Side-chain replacements in a minibinder for a prolyl isomerase

The target is a peptidyl-prolyl cis-trans isomerase from the Patescibacteria group, possibly one domain of it.

Target sequence: MEAITDGQFDELKSEPIIPSSLGIEILVPGSGEAVKIGDRVKVNYSGSFLDGEEFDSNWNKGNPFIFPGGAGYVIKGWDFGLIGMRVGEKRKLTVPPELGYGVTGTPGGLIPPNATLVFEVELLGINNQ

Starting binder: RKSKKEALKEGLPVFKKYFKKMQKYMKQAENGEDDFTEEEEAEIKAIMVYMSLIGPSNMDYYLANQ

Predicted structure:
């Protein structure tokens, strides 16, 4: 599935169907290559509830978050919402519970059940760049 | 909703459990034993989803108290 069909799969992979319930707003445009499924992405982010109370952030901590995008290692709102970002881009994602932590929330209740989450995510790099 | 401090404290036992499990999986992968079952892969992804949005300062709290 590599070299021979690579171009066809890349084109198909670069156009996922984004759930209409996911809110995406570009706050700052980026440039260069767009994130594709499977890319390793490096981000700064903050997360808050609809009322503005922050529950999580790595801004100003010196520890960018690095993970493979579109691979199920983050909530679905991120797996979908980071596709197409370019380095330097900042997005606001409004993530409904079905694309976040669902009816369960997280252990201990940092994220309560059925929470809508708001993230600001800044793309710092793609694939070690 | 409960306070961030209260939520972190109440989540500590689950964090300790998941952190230990993730260390086990990482050790298996280092040893080349990364042909995980469907059940193991689902657990790894679920743990990663939980831990990925804890954030650096919340993670520091947990690591200092494990």
């Amino acid at each position: 599935m590599e070299a021979i069909t690579d171009g066809q799969f890349d084109e198909l992979k670069s156009e996922p169907i984004i759930p209409s319930s996911l809110g995406i707003e570009i706050l700052v445009p980026g440039s260069g290559e767009a994130v594709k499924i499977g890319d390793r992405v490096k981000v700064n982010y903050s997360g808050s509830f609809l009322d503005g109370e922050e529950f999580d952030s790595n801004w100003n901590k010196g520890n960018p978050f690095i993970f493979p995008g579109g691979a199920g290692y983050v909530i679905k709102g991120w797996d979908f919402g980071l596709i197409g970002m370019r380095v330097g881009e900042k997005r606001k994602l409004t993530v409904p519970p079905e694309l976040g932590y669902g009816v369960t929330g997280t252990p201990g209740g940092l994220i309560p059940p059925n929470a809508t989450l708001v993230f600001e995510v800044e793309l710092l790099g793609i694939n070690n760049q | 909703r409960k306070s961030k401090k209260e939520a972190l404290k109440e989540g500590l036992p689950v964090f300790k459990k998941y952190f230990k499990k993730m260390q086990k999986y990482m050790k298996q992968a280092e040893n080349g034993e990364d042909d995980f079952t469907e059940e193991e892969e689902a657990e790894i992804k679920a743990i990663m989803v939980y831990m990925s949005l804890i954030g650096p300062s919340n993670m520091d709290y947990y690591l200092a108290n494990q």

Nothing here comes from an assay: all structures and effects on binding are a model's predictions.

Q: Is the K4D candidate worth synthesizing if my goal is tighter binding?

A: No, it is predicted to bind far worse than the starting binder, our first reference. Lys4, in the binder's first helix, only grazes target Phe55 and Leu110. With the shorter, negatively charged aspartate, the binder cannot be placed reliably on the target. Such light contacts do not explain so large a loss.

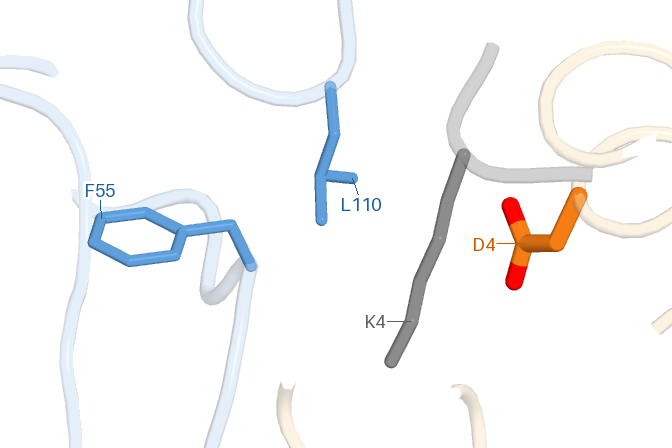
K4D overlaid on the reference pose near target Phe55 and Leu110, with the old side chain gray, the new one orange and target residues blue. In every panel, a dashed line is a polar contact in that particular model; the text follows the consensus of the predictions, so the two can differ.

Q: Which word fits the K45F candidate's binding: stronger or weaker?

A: Weaker, by prediction. Lys45, in the binder's second helix, hydrogen-bonds to the backbone of target Ala71 and lies against Gly72 and Tyr73. A phenylalanine side chain cannot make that bond, which may be why no dependable bound arrangement emerges. Lys45 stays.

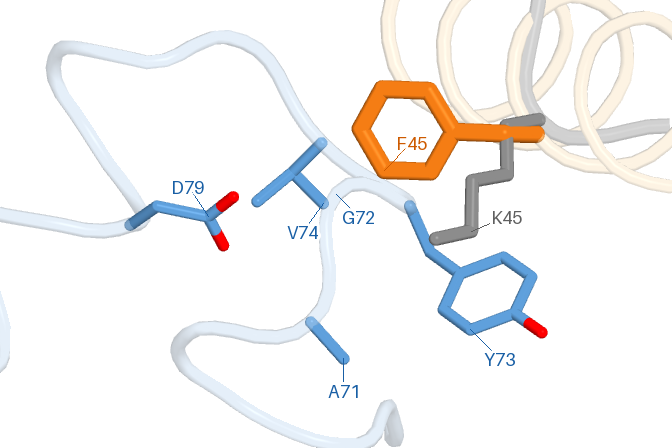
K45F overlaid on the reference pose, with target Ala71, Gly72 and Tyr73.

Q: Is the A7V candidate going to bind the target worse?

A: Yes, far worse in the model. Ala7, in the binder's first helix, rests against target Leu110, and with valine the binding geometry becomes uncertain. The helix may sit too close to this target loop to accommodate more than a methyl group, so alanine is kept.

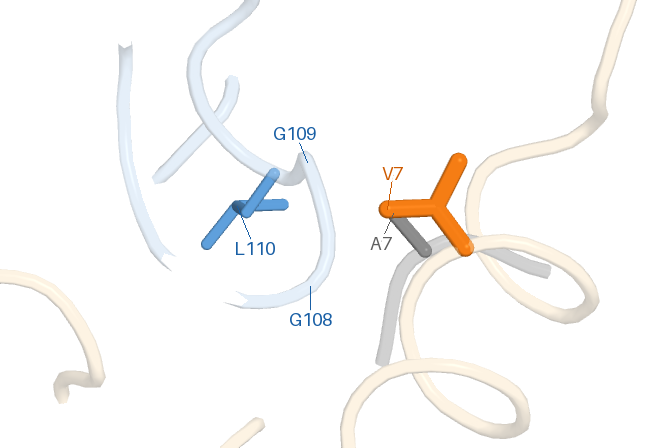
A7V beside target Gly108, Gly109 and Leu110.

Q: How would binding shift if the binder took on L53D?

A: It is expected to weaken. Leu53, in the loop after the binder's second helix, touches target Tyr101 and Phe119. Aspartate keeps Tyr101 but trades Phe119 for Thr106. Binder Pro56 also leaves target Lys61, and binder Asn58 loses its hydrogen bond to the target's Phe55 backbone. A charge is plausibly costly among these aromatic rings, and the reference stands.

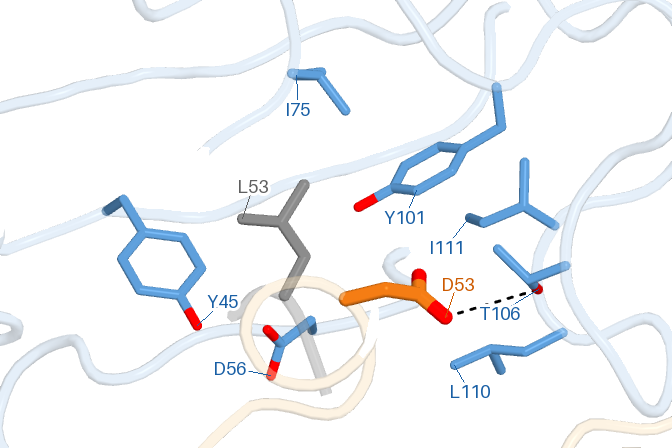
L53D among target residues including Ile75, Tyr101 and Thr106.

Q: Would the L8W candidate be worth making for a tighter grip?

A: Probably not; predicted binding looks unchanged, and the replacement is dropped. Leu8, in the binder's first helix, only brushes target Leu110, and tryptophan finds no lasting partner. Changes elsewhere may offset each other: binder Ile54 gains contacts with target Phe55 and Asp56, while binder Pro56 loses target Asn58 and Lys61.

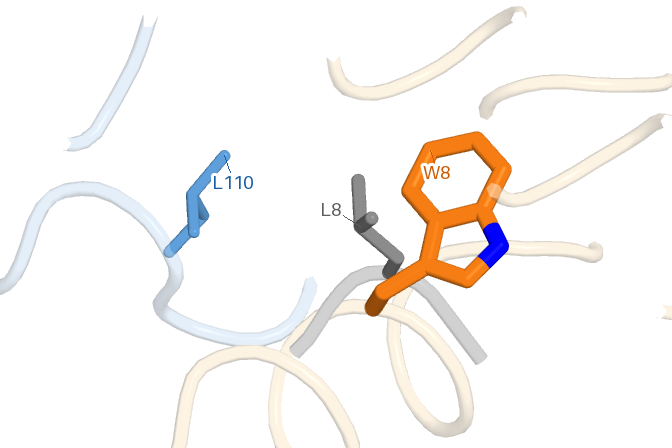
L8W near target Leu110.

Q: Stronger or weaker: which describes binding with K4Y?

A: Much weaker, according to the model. A bulky aromatic ring replaces the flexible binder lysine near target Phe55 and Leu110, and no trustworthy complex results. Tyrosine and aspartate both remove a positive charge, which may matter, though the sparse contacts leave the cause open. Lys4 remains.

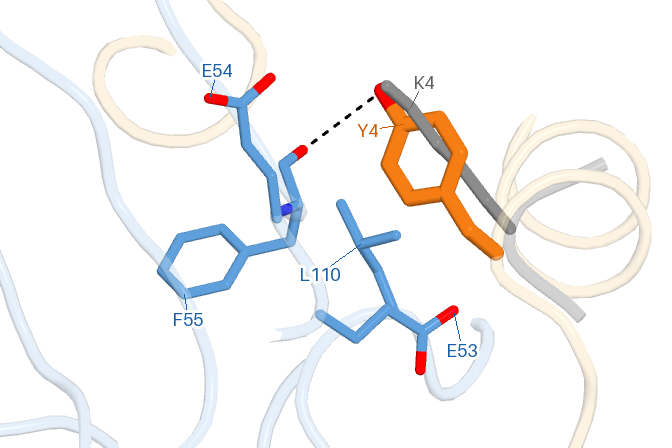
K4Y with target Glu53, Glu54, Phe55 and Leu110.

Q: Will the S52A candidate bind the target worse?

A: Yes, it is predicted to. Ser52, at the end of the binder's second helix, sits against target Phe65, which alanine hardly reaches. Nearby, binder Val49 loses target Ile75 while gaining Phe9, and binder Tyr50 loses target Thr106. The hydroxyl may help seat this end of the helix, and serine is retained.

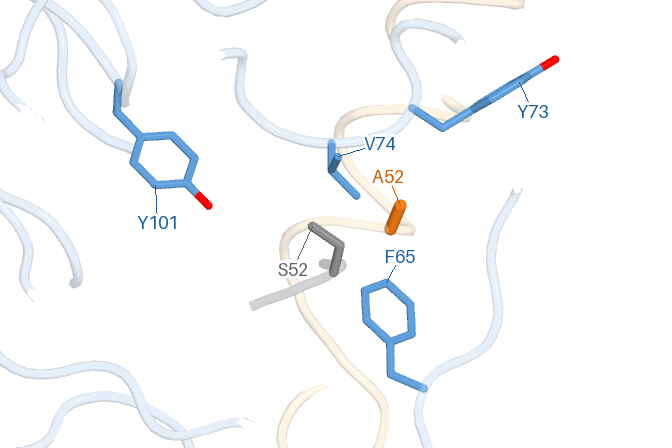
S52A with target Phe65, Tyr73, Val74 and Tyr101.

Q: What would R1H do to binding?

A: The model expects it to weaken. Arg1, at the binder's N-terminus, forms salt bridges with target Asp51 and Glu53 and leans on Phe49 and Pro112. Histidine holds none of these contacts, probably because it is shorter and mostly uncharged, a poor match for an acidic patch. Arg1 stays.

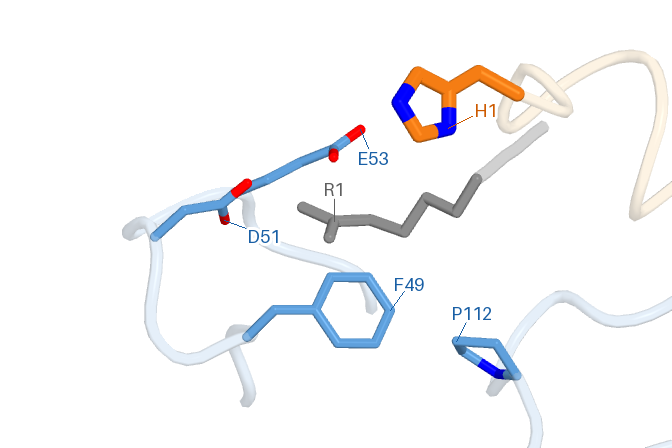
R1H with target Phe49, Asp51, Glu53 and Pro112.

Q: If I want tighter binding, should I synthesize the V49F candidate?

A: No, its computed binding is worse. Val49, in the binder's second helix, nestles among target Tyr73, Val74, Ile75 and Tyr101, and its backbone hydrogen-bonds to Tyr101. With phenylalanine the binder has no convincing placement, suggesting that the ring is too large for this hydrophobic niche. Valine is kept.

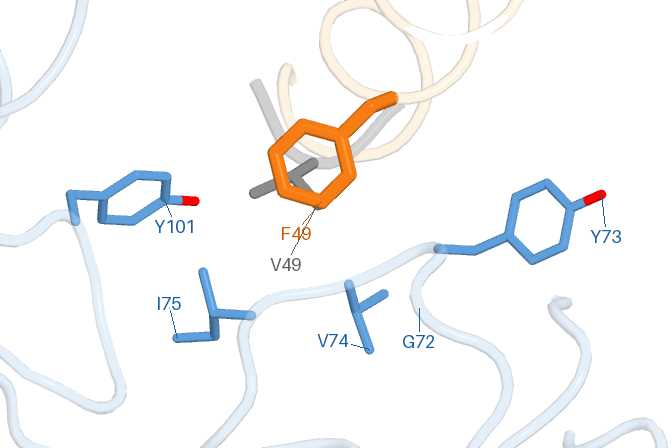
V49F with target Tyr73, Val74, Ile75 and Tyr101.

Q: Is stronger or weaker the word for the L53K candidate?

A: Weaker, as modelled. In the binder's loop, lysine touches target Ile75 and Tyr101 and bonds to Tyr101 through its backbone, but gives up Phe119. Despite some gains at binder Lys4 and Pro56, binder Lys45 loses target Tyr73, and binder Val49 loses target Val74 and Ile75. Accommodating a long, charged side chain seems to disturb the second helix, and the reference is unchanged.

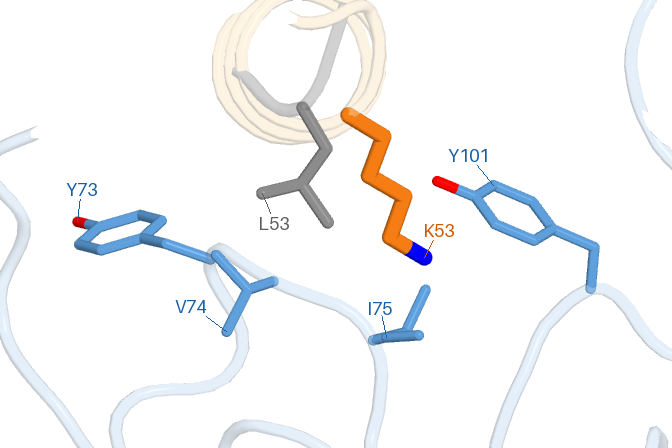
L53K with the reference overlaid on the candidate's pose, near target Tyr73, Val74, Ile75 and Tyr101.

Q: Is A7L going to make binding worse?

A: Yes, the predicted loss is large. Leucine might look like a good hydrophobic partner for target Leu110, which binder Ala7 touches, yet the model cannot settle on a complex. As with valine, crowding is the likely cause, and Ala7 remains.

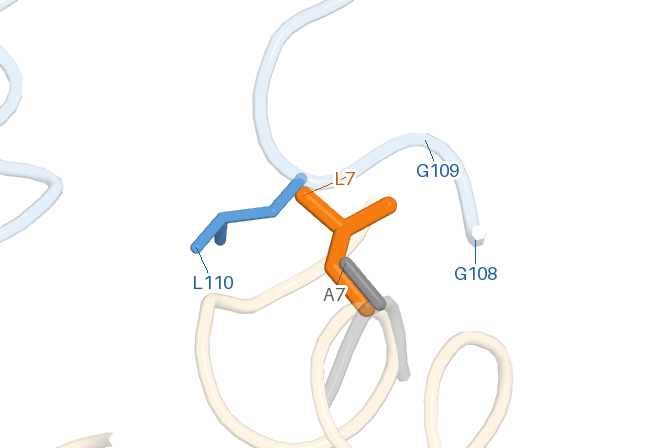
A7L beside target Gly108, Gly109 and Leu110.

Q: How would binding respond to N58Q?

A: It is predicted to strengthen, and this candidate becomes the reference. Asn58, in the binder's third helix, hydrogen-bonds to the backbone of target Phe55, whereas the longer glutamine has no persistent target contact. Binder Lys4 now bonds to that backbone and touches target Leu110, and binder Val49 gains a backbone-to-backbone hydrogen bond with target Tyr73. Binder Leu53 leaves target Tyr101 and lies among Tyr45, Phe65, Ile75, Trp78 and Phe119. The benefit appears indirect, perhaps from letting the binder settle differently.

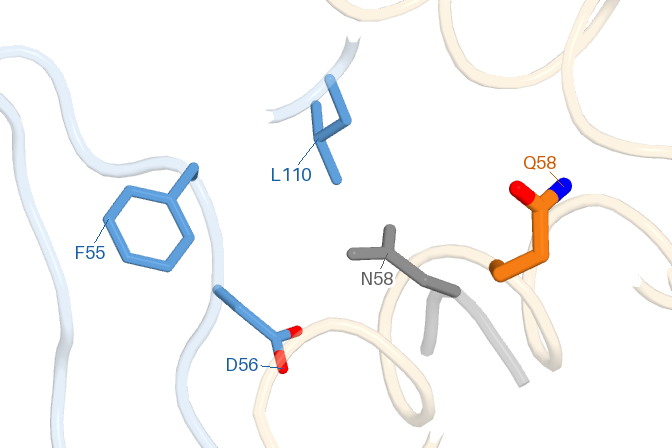
N58Q with target Phe55, Asp56 and Leu110.

Q: Is L53N, added to N58Q, worth synthesizing for tighter binding?

A: No, this candidate is predicted to bind far worse. Asparagine gives up leucine's cluster of hydrophobic partners and touches only target Tyr101. The binder shifts, losing hydrogen bonds from its Glu41 to target Tyr73 and from its Lys45 to target Ala71. In this reference, leucine's packing seems to help hold the binder in place, so it stays.

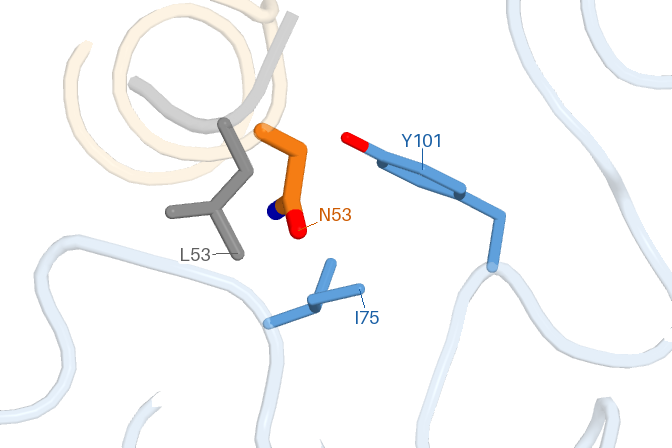
L53N with the reference overlaid on the candidate's pose, near target Ile75 and Tyr101.

Q: Pick the word for the L53T candidate's binding: stronger or weaker?

A: Weaker, and by a wide predicted margin. No reliable complex emerges with threonine in the binder's loop. Short and branched near the backbone, it probably cannot reproduce leucine's contacts with target Tyr45, Phe65, Ile75, Trp78 and Phe119. The reference holds.

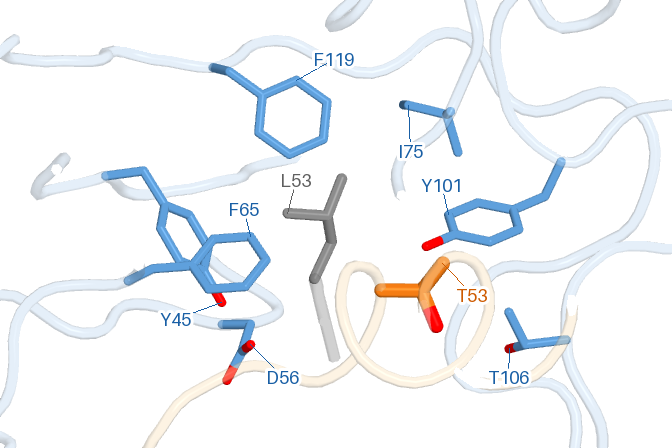
L53T overlaid on the reference pose, with target Tyr45, Phe65, Ile75 and Phe119.

Q: Does the A7N candidate bind the target worse?

A: Yes, in the prediction it does. Where binder Ala7 touches only target Leu110, asparagine also reaches Gly108 and Gly109 and hydrogen-bonds to the Gly109 backbone. However, binder Arg1, Lys2 and Lys4 lose their respective contacts with target Pro112, Gly108 and Leu110. The larger side chain apparently gains its contacts at its neighbors' expense, and it is not kept.

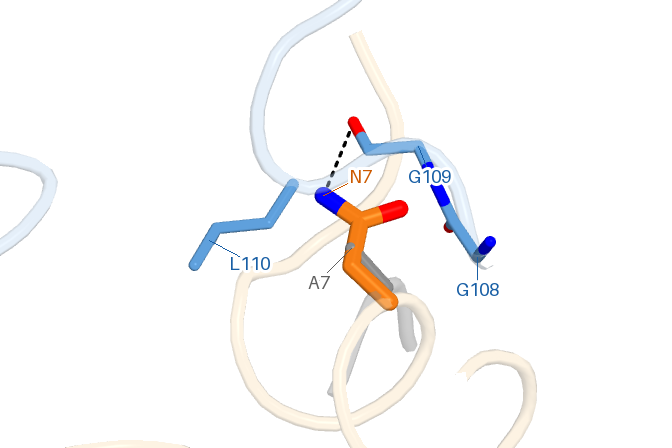
A7N beside target Gly108, Gly109 and Leu110.

Q: Which way would binding move with K4E?

A: It would likely weaken, the model says. In the current reference, binder Lys4 hydrogen-bonds to the backbone of target Phe55 and touches Leu110. Glutamate keeps the Leu110 contact but loses the bond, presumably because a carboxylate cannot donate to a backbone carbonyl. The bond from binder Glu41 to target Tyr73 also disappears. Lysine stays.

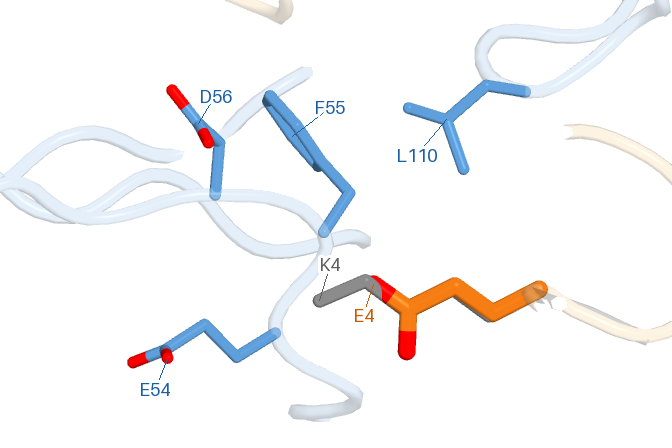
K4E with target Glu54, Phe55, Asp56 and Leu110.

Q: Is the P56N candidate worth making if I am after tighter binding?

A: Yes, it is predicted to bind better, and it joins N58Q in the reference. Pro56, in the binder's third helix, simply rests on target Asp56 and Lys61. Asparagine hydrogen-bonds to target Tyr45 and Asp56, bonds to Asp56 through its backbone too, and lies against target Ser57, Asn58 and Lys61. Unlike proline, it offers a side-chain amide and a backbone NH, which likely suit this polar patch, even though binder Ile54 loses its own backbone bond to target Asp56.

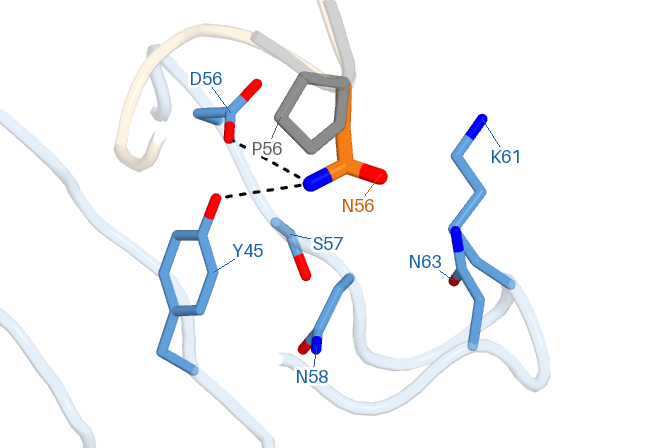
P56N with target Tyr45, Asp56, Ser57, Asn58 and Lys61.

Q: With N58Q and P56N in place, is binding stronger or weaker after L53N?

A: Stronger, by prediction, and the replacement is carried forward. Asparagine gives up most of leucine's hydrophobic partners but keeps target Phe119, and both touches and hydrogen-bonds to Tyr101. Binder Ile54 regains its backbone bond to target Asp56 while losing Thr106. Only P56N separates this candidate from the earlier L53N one, so the bonds of binder Asn56 may steady the loop enough for Asn53 to find a polar partner.

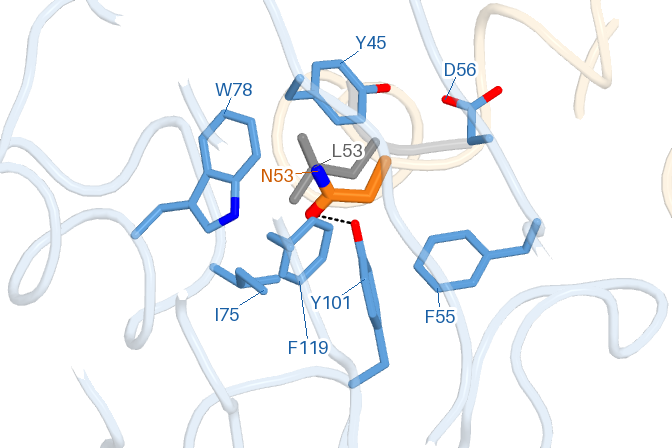
L53N among target Tyr45, Ile75, Trp78, Tyr101 and Phe119.

The best design combines L53N, P56N and N58Q. Its complex is modelled with confidence, and it is predicted to bind far better than the starting binder.

Final sequence: RKSKKEALKEGLPVFKKYFKKMQKYMKQAENGEDDFTEEEEAEIKAIMVYMSNIGNSQMDYYLANQ

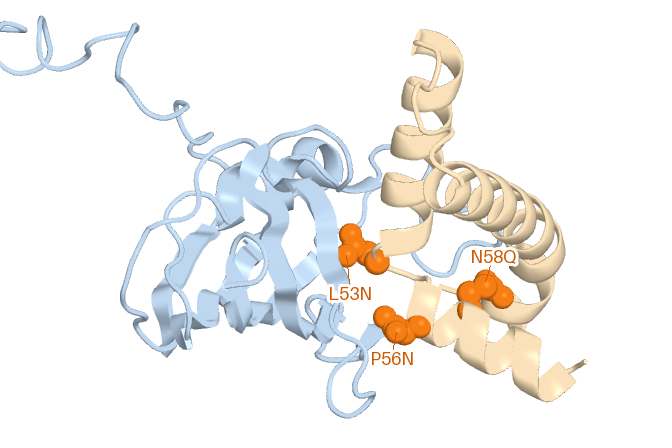
The whole final complex, with the target pale blue, the binder pale orange and the side chains that differ from the start as orange spheres.

The predictions favor a binder whose second helix lies along the target loop from Ala71 to Ile75. On the binder, that means hydrogen bonds from Glu41 and Lys45, Met48 against target Tyr73, a compact hydrophobic valine at 49, and serine at 52 beside target Phe65. Near the N-terminus, they favor arginine at 1 for the target's acidic Asp51 and Glu53, lysine at 4 near target Phe55, and a small alanine at 7 against target Leu110.

Around the binder's third helix, they favor asparagine at 56, bonding to target Tyr45 and Asp56, and glutamine at 58, whose benefit seems indirect. Binder position 53 depends on its surroundings: leucine does best of the residues tried while 56 is proline, but asparagine, bonding to target Tyr101, does better once 56 is asparagine.

The predictions argue against enlarging binder position 7, putting phenylalanine at 45 or 49, removing the positive side chains at 1 and 4, trimming Ser52 to alanine, or placing a charge or threonine at 53, at least alongside Pro56. A new contact is best judged together with what the neighboring residues gain or lose.